Researcher: The target is a YopX domain-containing protein from unclassified Ignavibacteria, and the binder is an antibody Fv.

Target: MSTADTKGPFTSIWGTKNNELFLQAKYIESRFGGVWKKEELCPFWMYEITGTNSNNVFSCGDFGIIKHFNGIDWLTFDGLTQKSLYGIYTIYNKIFAVGDRIILIGTNY

Starting design: VH: EVQLLESGGGLVQPGGSLRLSCAVSGITFSNLWVNWVRQAPGKGLEWIGIILDSGSSYYATWAKGRFTISRDNSKNTVYLQMNSLRAEDTAVYYCARLDGTYSDDEPDGLWGQGTLVTVSS VL: DIQMTQSPSSVSASVGDRVTITCQSSPSLSNNFVSWYQQKPGKAPKLLIYEASTLQSGVPSRFSGSGSGTDFTLTISSLQPEDFATYYCGGEGGGNTPPTFGGGTKVEIK

How does the antibody sit?

Modeller: All structures and binding effects here are computed, not measured. With each chain numbered sequentially, VH covers the target's L41 to F44 stretch and hydrogen-bonds to D78. VL meets target W45, Y47, D62 and F63, and both chains form salt bridges with target K26.

Researcher: VH W33 lies against target L41, C42 and P43. What does W33→Y do?

Modeller: Predicted binding is stronger, and this becomes the parent sequence. Tyrosine keeps that packing and hydrogen-bonds to target E40, K67 and the L41 backbone. Its hydroxyl probably suits the polar rim of this hydrophobic patch.

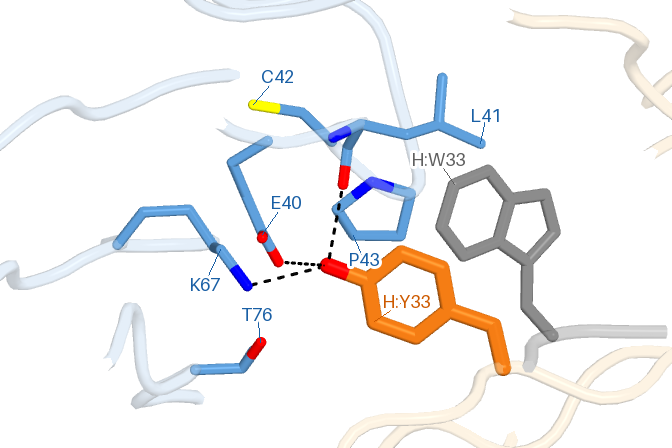
VH W33→Y, old side chain gray and new orange, with target residues including E40, L41 and K67 in blue. In every panel, a dashed line is a polar contact in that particular model; some don't hold up in repeat predictions, and the text doesn't count them.

Researcher: What about VH Y33→D with VL N96→S? The asparagine touches target D62, F63, Q82 and S84.

Modeller: The calculation strongly disfavors the pair. Serine keeps similar hydrogen bonds, but aspartate retains only target P43. Losing the ring and hydroxyl may be the cost, though this design doesn't separate the edits.

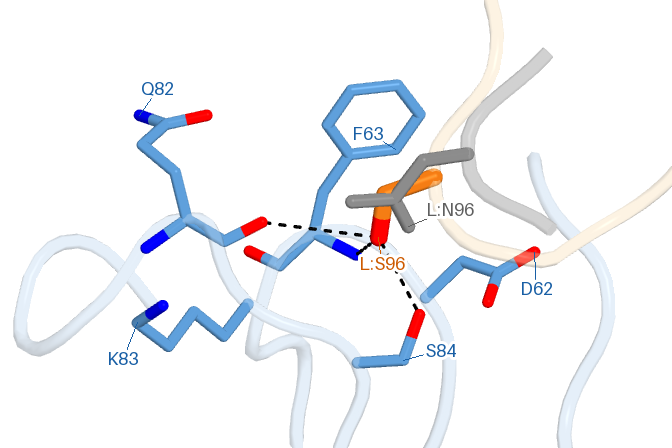
VL N96→S beside target D62, F63 and S84.

Researcher: VH D99 forms a salt bridge with target K26, which VL F33 also touches. How do VH D99→S and VL F33→S fare?

Modeller: Predicted binding is about the same, so the parent sequence stays. The bridge disappears and VL S33 meets target W45, suggesting that this charge pair is dispensable.

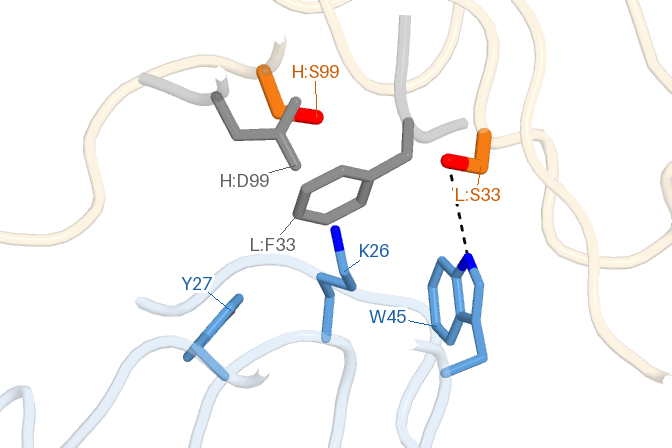
VH D99→S and VL F33→S with target K26, Y27 and W45.

Researcher: And VH D53→H, where aspartate hydrogen-bonds to target T76?

Modeller: Predicted binding is much weaker. Histidine finds no stable contact, and neighbouring VH S54 loses its packing against target T76. The small acidic side chain probably helps seat this loop.

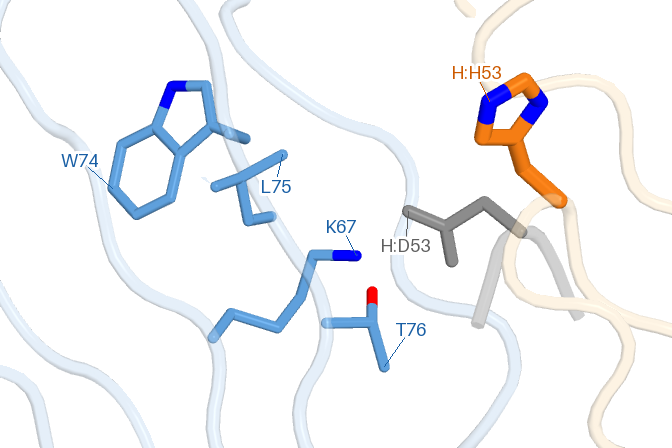
VH D53→H near target K67, W74 and T76.

Researcher: VH I50 rests against target F44, and VL F33 against K26. What comes of VH I50→F with VL F33→L?

Modeller: That design is heavily disfavored by the calculation. VH F50 still meets target F44, but VH Y58 loses it, while VL L33 touches target W45. The added ring may crowd its neighbours, though either edit could contribute.

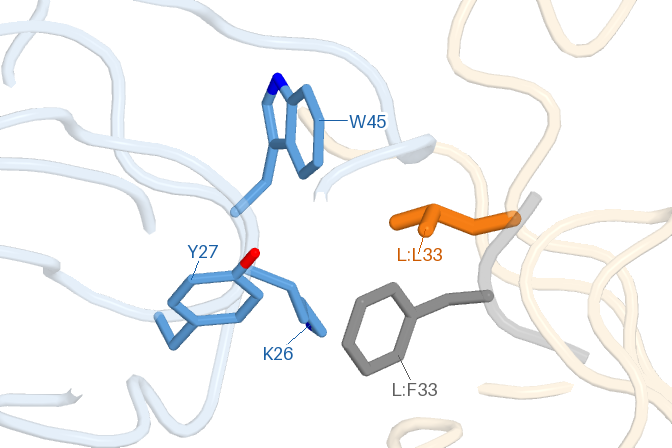
VL F33→L with target K26, Y27 and W45.

Researcher: Suppose VH S54→T, at target T76 and D78, accompanies VL N96→Y, at target D62, F63, Q82 and S84?

Modeller: Binding is predicted to be far weaker. Threonine preserves the serine's contacts, whereas tyrosine touches only target F63. The lost hydrogen bonds at VL 96 are the likelier cause, although that edit isn't isolated.

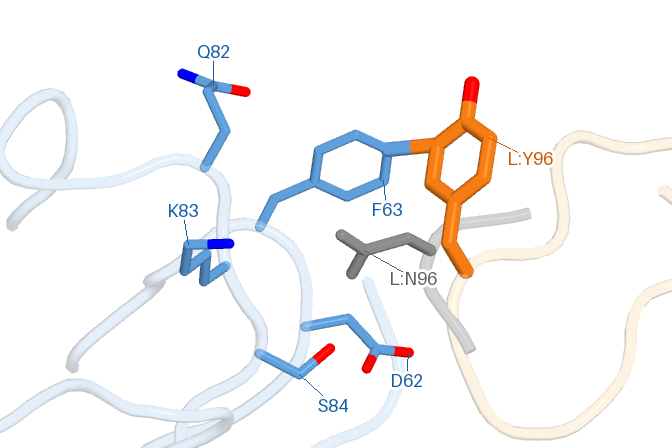
VL N96→Y beside target D62, F63 and S84.

Researcher: VL G93 only grazes target W45 and D62. What does G93→Y change?

Modeller: Predicted binding holds level, and the edit isn't kept. Tyrosine merely brushes target W45, so its bulk apparently adds little interface.

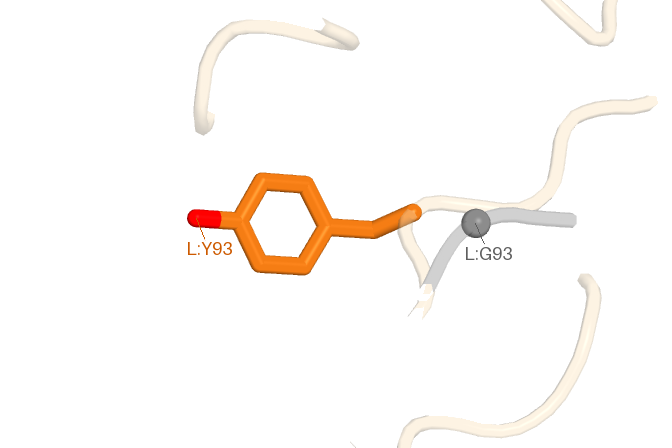
VL G93→Y, with no target residue close enough to draw.

Researcher: VL N31 sits against target W45. How about N31→H?

Modeller: The calculation has no real preference, so asparagine stays. Histidine keeps the packing and adds a hydrogen bond to W45, which may only repay the cost of displacing water.

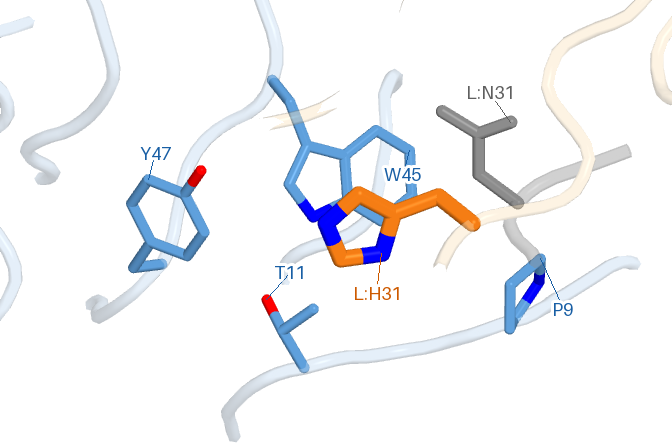
VL N31→H near target P9, W45 and Y47.

Researcher: VH Y58 contacts target F44, F63, I65 and D78, while VH T101 touches L41. What happens with Y58→L and T101→F?

Modeller: Predicted binding hardly moves, and neither is carried forward. Leucine keeps target F44 and F63 but loses I65 and the D78 hydrogen bond. Phenylalanine spreads across target Y27, K38, E40 and L41, so a gain may offset a loss.

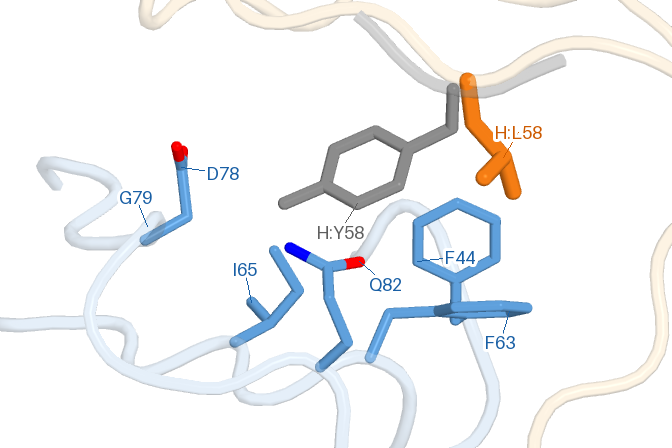
VH Y58→L with target F44, F63, I65 and D78.

Researcher: And VH L52→F, where leucine leans on target P43?

Modeller: Modelled binding is much weaker. The ring also reaches target F44 and I65, but VH Y33 loses target C42 and VH S54 loses T76. The extra bulk seems to unsettle the surrounding fit.

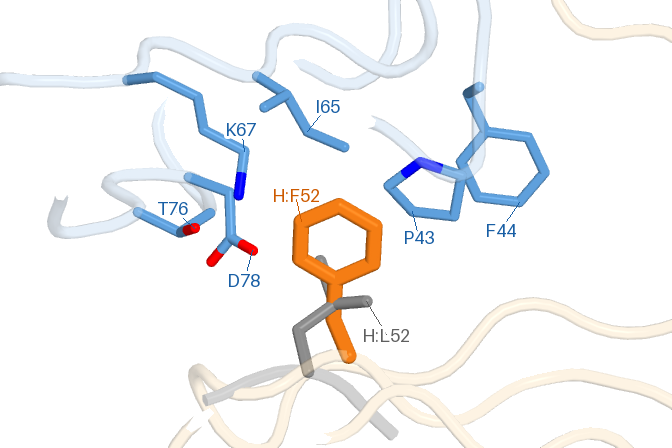
VH L52→F near target P43, F44, I65 and T76.

Researcher: VL E92 forms a salt bridge with target K26, and VL N96 bonds to D62, F63, Q82 and S84. What about E92→Q with N96→S?

Modeller: The calculation favors this design, which becomes the parent sequence. Glutamine gives up the bridge and only skims target F44 and F63. Serine keeps hydrogen bonds to target D62, F63 and S84, while VH L52 gains target F44 and VH Y58 gains Q82. The interface may settle better, but neither edit can take sole credit. Serine's presence here also suggests that VH Y33→D drove the earlier pair's loss.

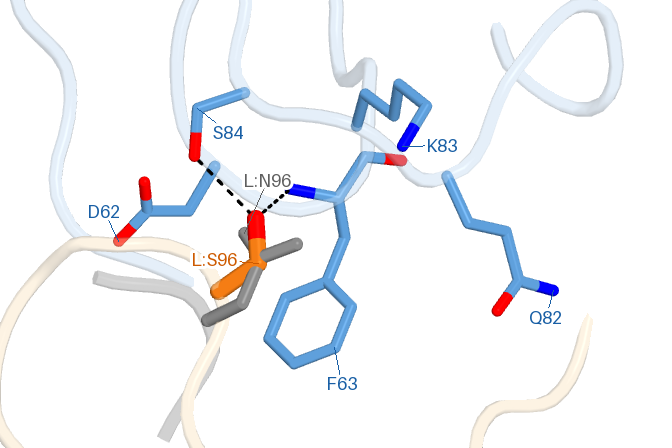
VL N96→S among target D62, F63, Q82 and S84.

Researcher: Returning to VL N31 against target W45, what does N31→S do?

Modeller: Predicted binding is weaker. Serine still touches W45, so the contacts offer no clear explanation.

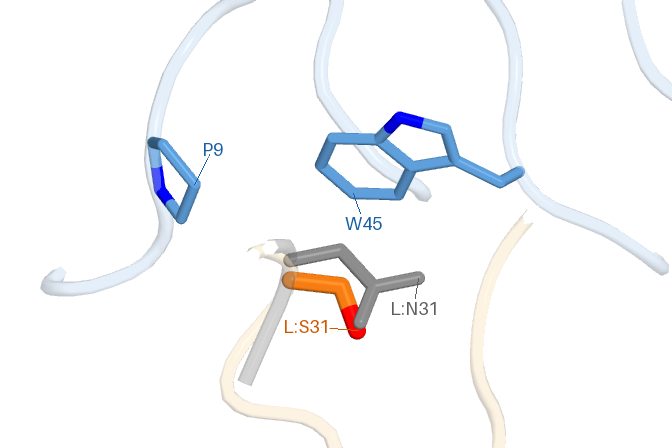
VL N31→S with target P9 and W45.

Researcher: VL G94 lies at the fringe of target W45, Y47 and D62. How does G94→I fare?

Modeller: It is neutral in the calculation and isn't kept. Isoleucine makes only glancing contact with target Y47 and D62, probably burying too little surface to matter.

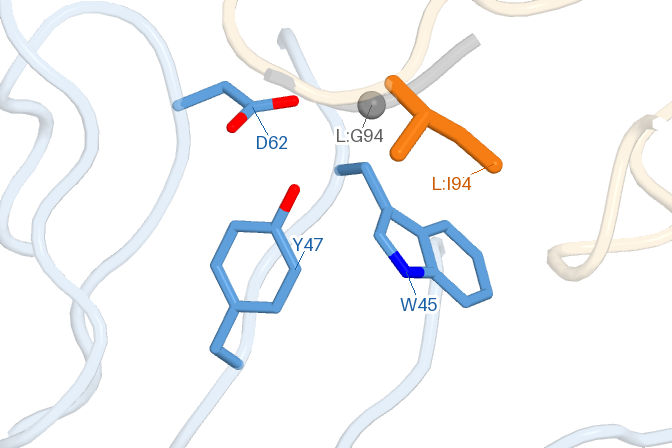
VL G94→I near target W45, Y47 and D62.

Researcher: The VL G95 backbone bonds to target Y47 and D62, and VL S96 to D62, F63 and S84. What of G95→A with S96→D?

Modeller: The pair is disfavored by the calculation. Alanine preserves the backbone bonds, and aspartate remains well connected but brings negative charge beside target D62. Repulsion is plausible, though a cost from alanine can't be excluded.

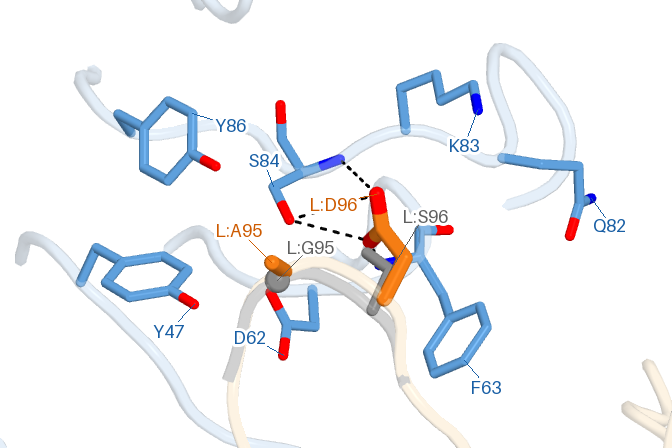
VL G95→A and S96→D with target Y47, D62, F63 and S84.

Researcher: VL F33 now touches target K26 and W45. What does F33→Y bring?

Modeller: Predicted binding is essentially unchanged, so phenylalanine stays. Tyrosine keeps those contacts and hydrogen-bonds to the K26 backbone, perhaps just replacing a bond to water.

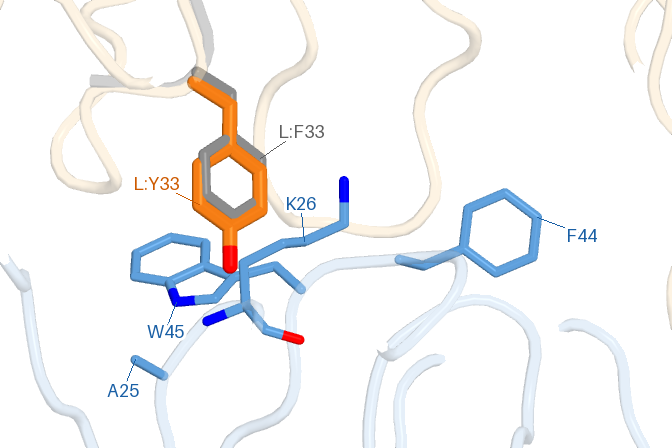
VL F33→Y beside target K26 and W45.

Researcher: VH L52 meets target P43 and F44, and VH S54 meets T76 and D78. How about L52→E with S54→R?

Modeller: Far weaker binding is predicted, and the antibody shifts position. Glutamate pairs with target K67 but sits near the like-charged E40, while arginine pairs with E40 and leaves D78. VH Y33 and D53 both lose target K67, so the new salt bridges seem to displace a better arrangement.

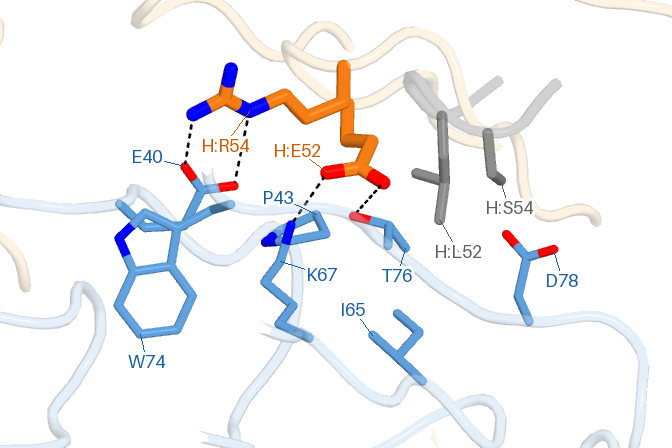
VH L52→E and S54→R with target E40, K67, T76 and D78.

Researcher: Which design comes out best overall?

Modeller: The one carrying VH W33→Y, VL E92→Q and VL N96→S, whose predicted binding is much stronger than the starting design's and whose interface is modelled with confidence.

Final design: VH: EVQLLESGGGLVQPGGSLRLSCAVSGITFSNLYVNWVRQAPGKGLEWIGIILDSGSSYYATWAKGRFTISRDNSKNTVYLQMNSLRAEDTAVYYCARLDGTYSDDEPDGLWGQGTLVTVSS VL: DIQMTQSPSSVSASVGDRVTITCQSSPSLSNNFVSWYQQKPGKAPKLLIYEASTLQSGVPSRFSGSGSGTDFTLTISSLQPEDFATYYCGGQGGGSTPPTFGGGTKVEIK

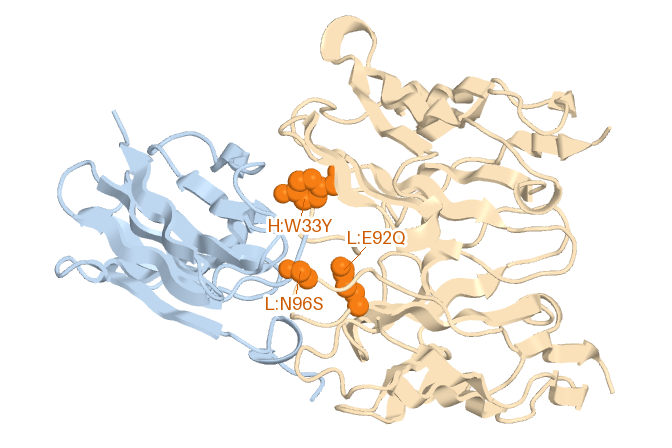
The whole final complex, target pale blue and binder pale orange, with side chains that differ from the start as orange spheres.

Researcher: What does this target want from a binder?

Modeller: The predictions favor closely fitted hydrophobic packing edged by hydrogen bonds. In VH, that means tyrosine at 33 over target L41 to P43, reaching K67, and aliphatic residues at 50 and 52 around target P43 and F44. Aspartate at VH 53 serves target K67 and T76, small hydroxyl residues at VH 54 and 56 meet D78, and VH 58 supplies a hydrophobic face for F44 and F63.

In VL, they favor asparagine or histidine at 31 beside target W45, backbone bonds from G95, and a small, neutral polar residue at 96 for target D62, F63 and S84. The individual salt bridges to target K26 appear optional, and bulk at VL 93 or 94 brings no predicted gain.

The calculation argues against phenylalanine at VH 52, histidine at VH 53 and serine at VL 31. Less certainly, because these came in pairs, it also argues against aspartate at VH 33, a ring at VH 50, new charges at VH 52 and 54, and a bulky or acidic residue at VL 96.